Interviewer: An arginine juts from one of the target's helices, with hydrophobic side chains and more arginines around it. The target is a DUF2867 domain-containing protein from Streptomyces alkaliterrae: MDVFALDSPAPVDGSPERWARVVLEESAGFGGQFVWRVLLGLRLRWRKTPTHVAGWRIAARGDGWIELAARSPLLSGHLLVRAQGRELSLTTALHYRRRLGARIWSRLSATHRRAAPTLLRQAYEAERARGAAGRG

The starting design is a 71-residue minibinder: QKLSLEELIDLLIIVLDEDDDDDAIDKLIEIVFSAMETGDEEEVYKKLKKFLKDIVSNNPEFAFFKDKLEQ

Folding the sequences together gives this model.
């Protein structure tokens, strides 16, 4: 289980679903989906829908958080996005179904650990700019 | 009929899981990252299909996949 958090100088306003879309659909973009779909076999929906974020099914919601889920023959994956107070965080939890899934993820996890903080920062900065533009 | 990308990935999973070959996993990762730059699903499909064909050709135990790959 990997947890990445950004402490922001201003409140993280907005729904956790909105923040999950900014992080995973806007900041991570098309390339992020290819890694999950092709290397881990996750059944991610290609098109945007209200029931999915970046192809991950919305499994649950709570105060300041949203849980996303996807599965494949190799593993089950869960993403937890928290957007509450001044914190924006992403938690990645994988449950392996086959040894091959763990072998592939062991090769990808370092890249994921490097990329996740940048994705959170880019998402935060994009929303700040969008809010500033709306006020201006 | 032509295999979907999901069906092709499912076959790749079966073959790679049985072959237990770390070099094949590393090569798969290289193919995917190189193809990510295009963002073209058809390009990814073609490269993955070729990769699977090469593995199947080199392993008689996977011969039953050959007909699916020739279509």
């Amino acid at each position: 289980m990997d947890v990445f958090a950004l402490d922001s100088p201003a409140p993280v306003d907005g729904s956790p679903e909105r923040w999950a879309r900014v992080v995973l659909e806007e900041s991570a973009g098309f390339g992020g989906q290819f890694v999950w779909r092709v290397l881990l076999g996750l059944r991610l929906r290609w098109r945007k829908t209200p029931t999915h974020v970046a192809g991950w099914r919305i499994a649950a919601r709570g105060d300041g958080w949203i849980e996303l889920a996807a599965r494949s023959p190799l593993l089950s994956g869960h993403l937890l996005v928290r957007a509450q107070g001044r914190e924006l965080s992403l938690t990645t939890a994988l449950h392996y179904r086959r040894r091959l899934g763990a072998r592939i993820w062991s090769r990808l996890s370092a890249t994921h650990r490097r990329a996740a903080p940048t994705l959170l920062r880019q998402a935060y900065e994009a929303e700040r700019a969008r809010g500033a533009a709306g006020r201006g | 009929q032509k295999l979907s990308l999901e069906e092709l990935i499912d076959l790749l999973i079966i073959v790679l899981d049985e072959d237990d070959d770390d070099d094949a996993i590393d090569k798969l990762i290289e193919i995917v990252f190189s193809a990510m730059e295009t963002g073209d699903e058809e390009e990814v499909y073609k490269k993955l299909k070729k990769f699977l064909k090469d593995i199947v050709s080199n392993n008689p135990e996977f011969a039953f996949f050959k007909d699916k790959l020739e279509q």

How do they meet?

Designer: That arginine, the target's Arg107, pairs with the binder's Asp22 and Asp26. Other binder carboxylates meet the target's Arg37, Arg43, Arg98 and Arg103, around a hydrophobic interface. All structures and binding changes here are computed, not measured. Each design is compared with the template, the best so far.

Interviewer: Does the binder attach better after I25N?

Designer: No, it is predicted to attach far less well. The binder's Ile25, in helix 2, packs against the target's Leu100, Arg103, Ile104 and Arg107. With asparagine, no reliable binding arrangement emerges, probably because a polar amide suits that greasy patch poorly.

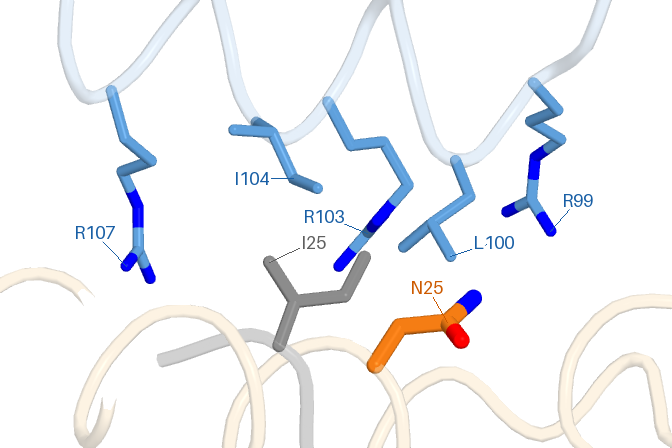
I25N near the target's Leu100, Arg103, Ile104 and Arg107, with the old side chain gray, the new orange and target residues blue. Here and below, any dashes link polar atoms that lie close in one sampled model; the discussion ignores those that don't recur across predictions.

Interviewer: How do I13A, D17Q and I29W together affect the favourability of binding?

Designer: Predicted favourability drops sharply. In the template, Ile13 touches the target's Pro73 and Leu74, Asp17 pairs with Arg98, and Ile29 rests on Leu39, Arg107 and Leu108. Lost packing, lost charge or added bulk could each explain why the complex becomes uncertain.

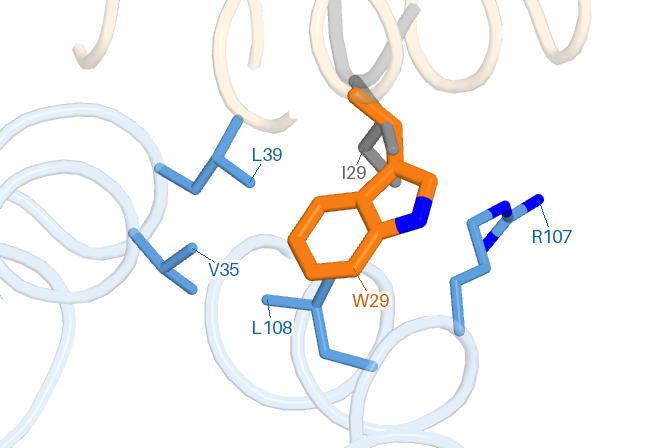
I29W, overlaid on the template's pose, near the target's Leu39, Arg107 and Leu108.

Interviewer: What does M36K do to complex formation?

Designer: It is predicted to leave it about unchanged. Met36, in helix 2, contacts the target's Gly31, Phe34 and Val35. Lysine keeps only Gly31, but the binder's Val32 and Phe33 gain packing, which may compensate.

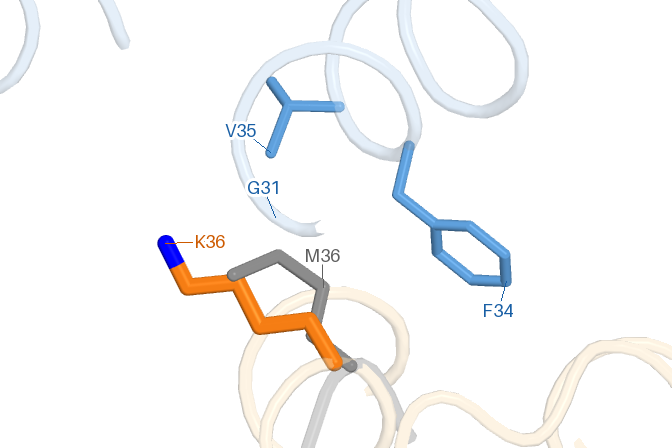
M36K beside the target's Gly31, Phe34 and Val35.

Interviewer: Hypothetically, would a design with I13Y, I25D and D40Y be worse at holding the target, or better?

Designer: Much worse, in the prediction, with no dependable placement. The binder's loop residue Asp40 has no steady contact to lose. Aspartate puts a charge on Ile25's hydrophobic patch, a plausible culprit, though either tyrosine could contribute.

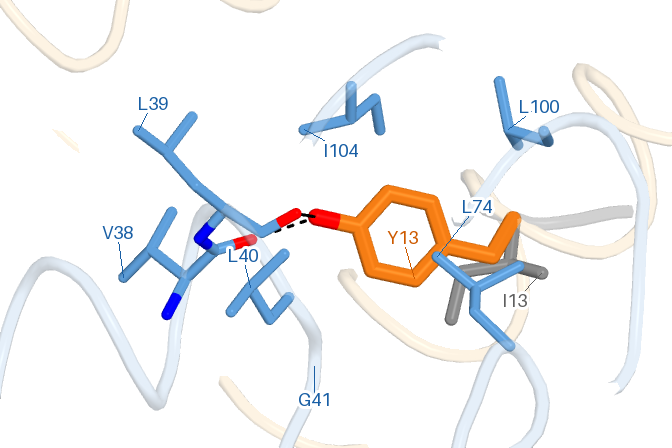
I13Y near the target's Val38, Leu74 and Leu100.

Interviewer: With D10R, L16R and D17M, is binding stronger or weaker?

Designer: Weaker, as modelled, and the arrangement is unclear. On the template's helix 1, Asp10 and Asp17 pair with the target's Arg43 and Arg98, while Leu16 leans on Leu100. Removing two acids and adding two arginines probably suits this positive surface badly.

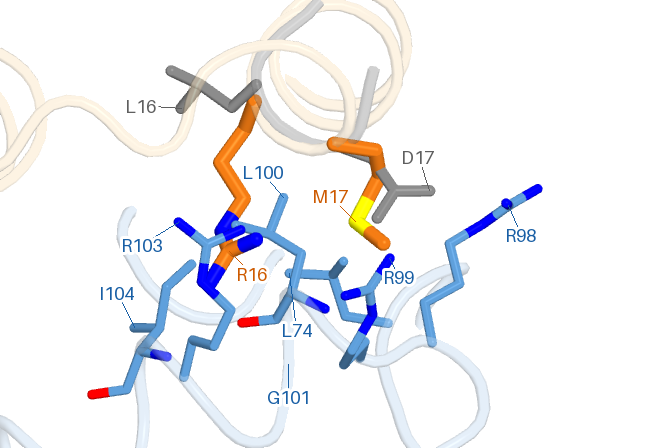
L16R and D17M, overlaid on the template's pose, near the target's Arg98 and Leu100.

Interviewer: Does D26F help it attach?

Designer: No, it is expected to attach less well. Phenylalanine cannot reproduce Asp26's salt bridge to the target's Arg107, and the binder no longer docks convincingly. A polar partner seems preferable there.

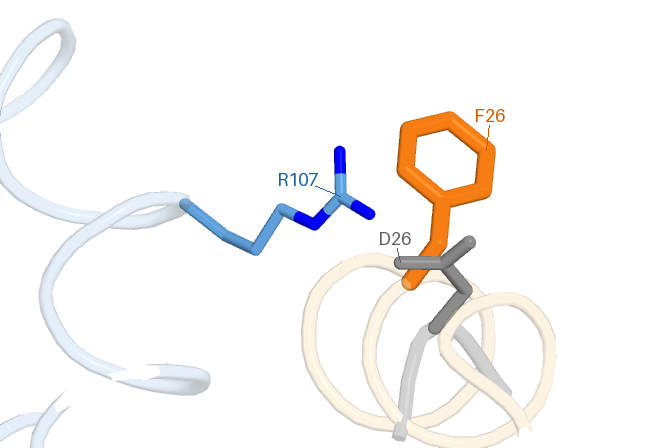
D26F beside the target's Arg107.

Interviewer: How does favourability respond to L16R, I25K and G39A?

Designer: It falls steeply in the prediction, leaving no trustworthy complex. The binder's loop residue Gly39 only grazes the target's Phe30 and Phe34. The other substitutions replace hydrophobic contacts to Leu100 with positive charges near Arg103, a likelier cause, though not an isolated one.

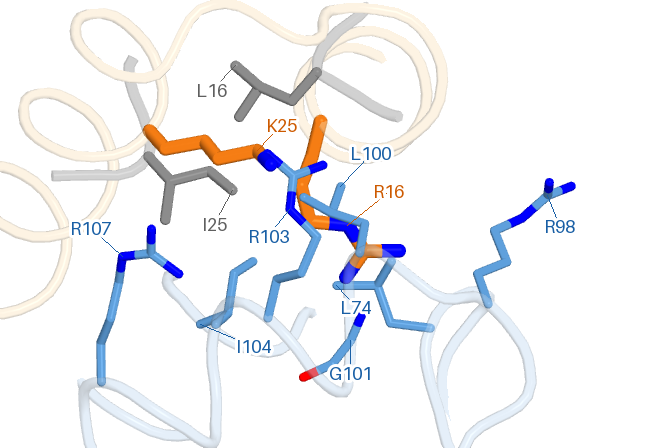
L16R and I25K, overlaid on the template's pose, near the target's Leu100, Arg103 and Arg107.

Interviewer: What do you predict for complex formation with D20E?

Designer: Essentially no change. The binder's loop residue Asp20 forms a salt bridge with the target's Arg103, which the longer glutamate merely brushes. That bridge appears dispensable.

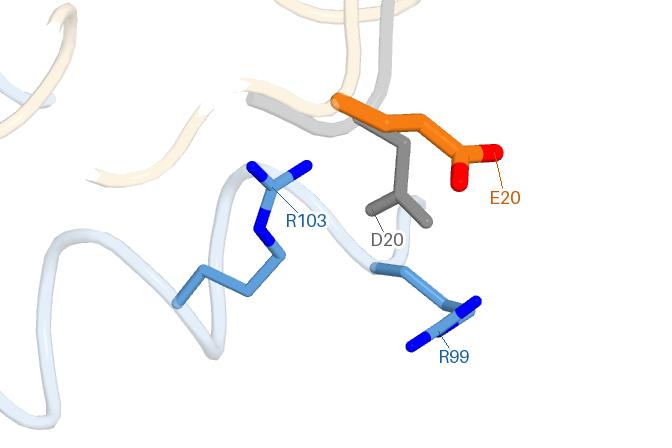
D20E near the target's Arg99 and Arg103.

Interviewer: Would M36S be better or worse?

Designer: Neither, by the prediction. Serine retains the target's Gly31 but lets go of Phe34 and Val35. The binder's Leu5 and Val32 pick those up, and its Glu41 reaches Phe30.

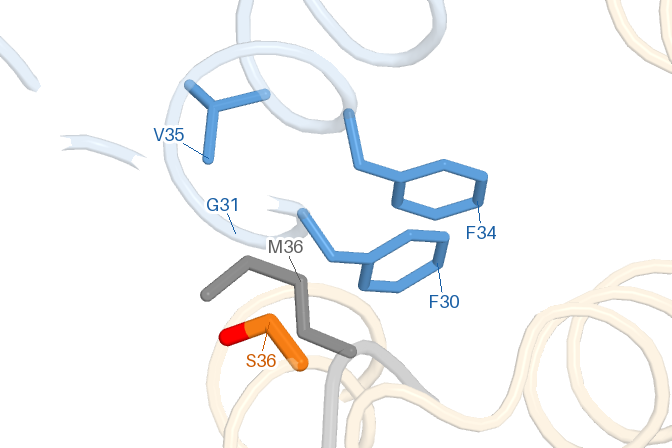
M36S near the target's Gly31, Phe34 and Val35.

Interviewer: And M36A, stronger or weaker?

Designer: Predicted binding is about equal. Again only the contact with the target's Gly31 remains, and the binder's Val32 takes up Val35. Methionine's long hydrophobic chain seems unnecessary here.

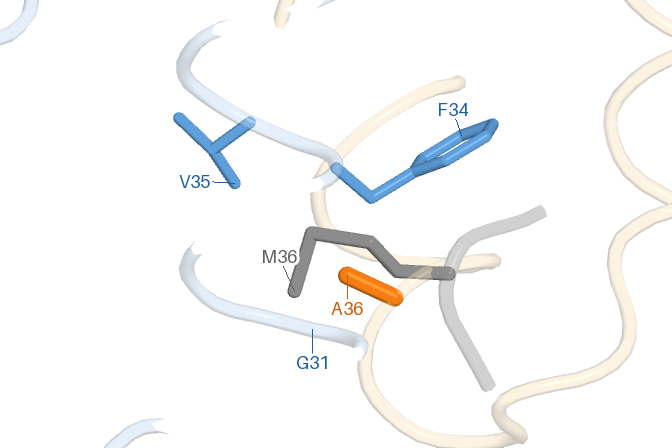
M36A beside the target's Gly31, Phe34 and Val35.

Interviewer: Does it attach better after I9T?

Designer: Yes, it is predicted to attach better, and this design becomes the template. Threonine, in helix 1, packs on the target's Val38 as isoleucine does. The binder's Leu5 gains Phe34 and Val38, and its Val32 gains Phe34. Perhaps the smaller branched side chain lets its neighbours settle closer.

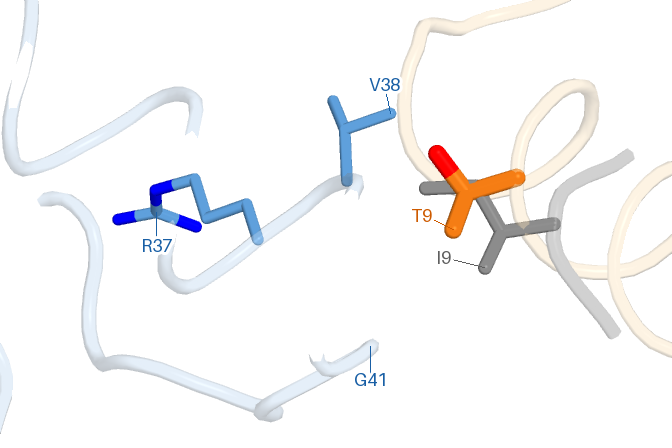
I9T near the target's Arg37, Val38 and Gly41.

Interviewer: What happens to favourability with D40S?

Designer: Computed favourability hardly moves. Aspartate has no lasting contact, and serine just skims the target's Phe34. The binder's Leu5 loses Phe34 and its Glu41 loses Phe30, at no evident cost.

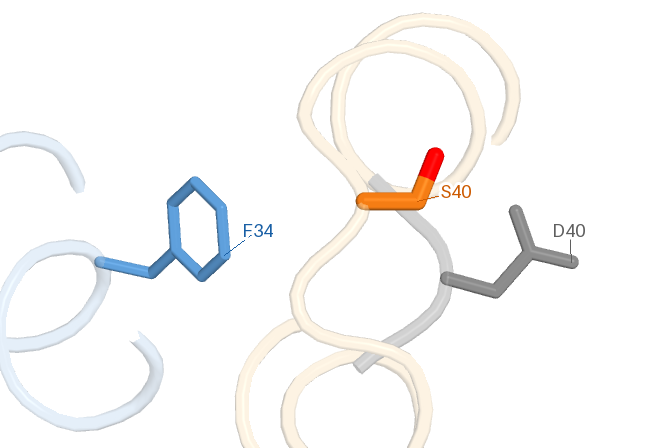
D40S beside the target's Phe34.

Interviewer: How does complex formation fare with L16P, F33Y and L48Q?

Designer: It is predicted to be strongly disfavoured, with no settled arrangement. In the template, Leu16 covers the target's Leu100, Phe33 meets Val35, Leu108 and Thr111, and Leu48, in helix 3, touches Val38. Proline may distort helix 1, while the others add polarity to hydrophobic contacts. Their effects cannot be separated.

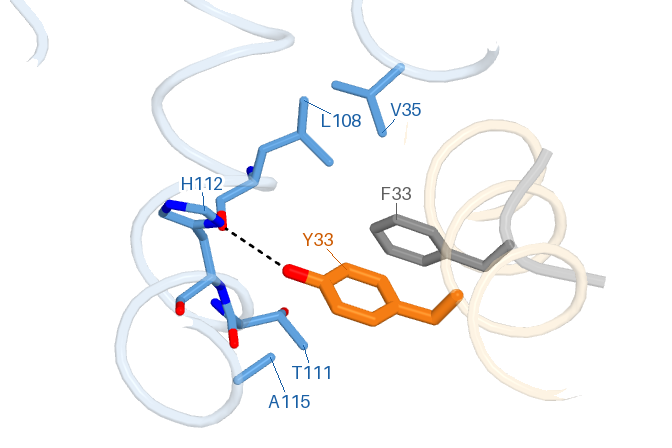
F33Y near the target's Val35, Leu108 and Thr111.

Interviewer: Would D20S, D21T and D26N give a worse binder or a better one?

Designer: Neither, as modelled. The binder's Ser20 and Asn26 replace salt bridges with hydrogen bonds to the target's Arg103 and Arg107, respectively. Thr21, like the aspartate it replaces, lightly touches Arg103. Neutral polar partners can apparently serve here, which phenylalanine at 26 cannot offer.

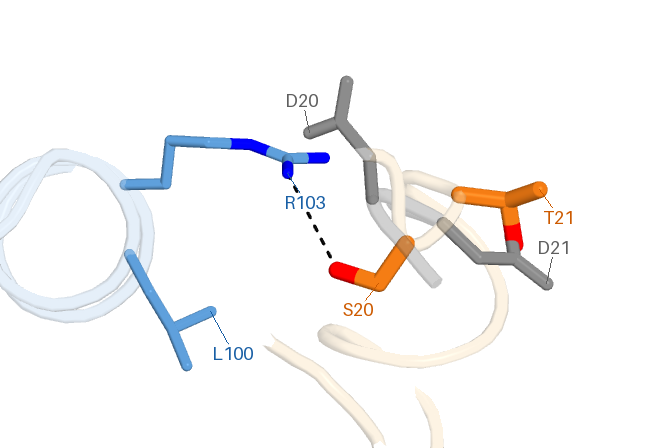
D20S and D21T near the target's Leu100 and Arg103.

Interviewer: Is D20E stronger or weaker on the template carrying Thr9?

Designer: About equal in the prediction. The salt bridge to the target's Arg103 again fades to a glancing touch. The binder's Met36 gains Phe34, while its Leu5 and Glu41 lose Phe34 and Phe30, respectively.

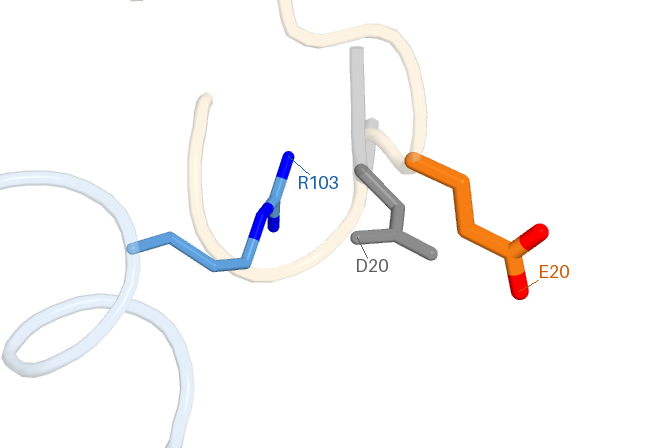
D20E beside the target's Arg103.

Interviewer: Does it attach better with E6Q, I13H and D40S?

Designer: Yes, far better by the prediction, making this the template. Glu6, by now paired with the target's Arg43, becomes a glutamine that packs against it. His13 gives up Pro73, keeps Leu74, adds Leu100 and hydrogen bonds to the backbone of Val38. Ser40 skims Phe30 and Phe34. The binder's Asp19 gains a backbone hydrogen bond to Arg103 and its Asp20 a salt bridge to Arg99, while its Leu5 loses Phe34 and its Ile29 loses Leu108.

Histidine's mix of packing and hydrogen bonding is an appealing explanation, and D40S alone changes little, but His13 is never tested apart from Gln6.

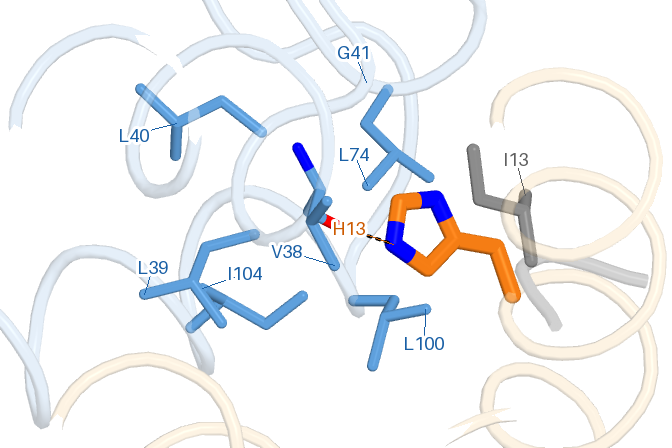
I13H near the target's Val38, Leu74 and Leu100.

Interviewer: How is favourability affected by D22Q, I25Y and E41K?

Designer: It is predicted to go down. Gln22 forfeits salt bridges to the target's Arg103 and Arg107. Tyr25 keeps isoleucine's contacts except Ile104, and Lys41, in helix 3, retains Phe34 and adds Trp46. The binder's Met36 gains Val35, but its Asp19 loses the bond to Arg103. The loosened hold around those arginines may be responsible.

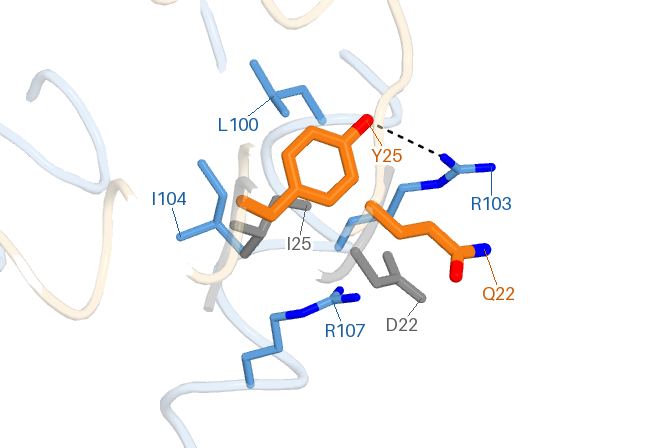
I25Y and D22Q near the target's Leu100, Arg103, Ile104 and Arg107.

Interviewer: What do T9Y, D19E and D26Y do to complex formation?

Designer: They are predicted to disfavour it heavily, with no credible docking. In the template, Thr9 sits on the target's Val38, Asp19 bonds to Arg103 and Asp26 pairs with Arg107. Tyrosine may crowd position 9, and an aromatic at 26 recalls D26F, but no single substitution can be blamed.

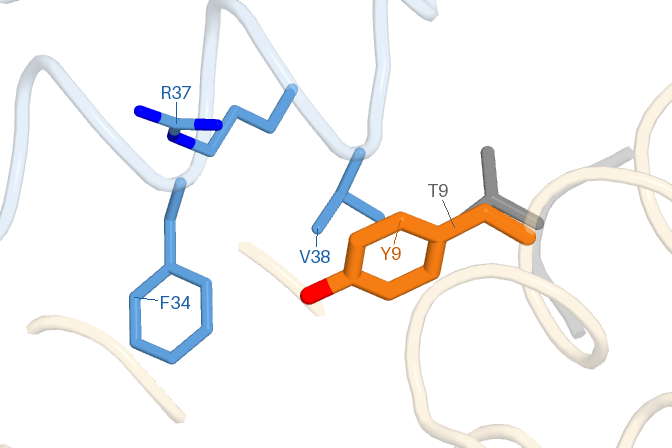
T9Y near the target's Phe34, Arg37 and Val38.

Interviewer: Which design comes out best overall?

Designer: The one carrying E6Q, I9T, I13H and D40S, predicted to bind far better than the start, with a confidently modelled interface: QKLSLQELTDLLHIVLDEDDDDDAIDKLIEIVFSAMETGSEEEVYKKLKKFLKDIVSNNPEFAFFKDKLEQ

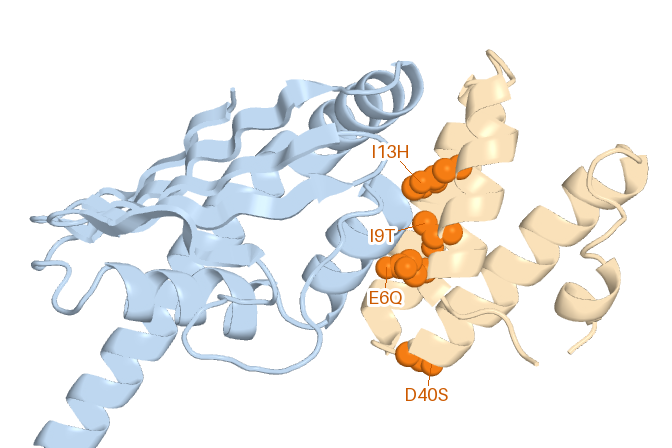
The final complex, with the target pale blue, the binder pale orange and side chains that differ from the start as orange spheres.

Interviewer: So what does this target want from a binder?

Designer: The predictions favour hydrophobic packing bordered by acidic or polar partners for the target's arginines. Binder position 25 does best as isoleucine, against the target's Leu100 and Ile104. Leu16, Ile29, Val32, Phe33 and Leu48 complete the binder's packing, though none is tested alone. On helix 1, the predictions favour a compact threonine at 9 and, in combination, glutamine at 6 and histidine at 13.

The best design keeps aspartates at 10, 17 and 22, facing the target's Arg43, Arg98, Arg103 and Arg107. Position 26 seems to need an acid or a hydrogen-bonding amide, while 20, 36 and 40 are forgiving. The predictions argue against polar or charged residues at 25 and aromatics at 26 and, less certainly, against proline in helix 1 or positive charge near the target's arginines.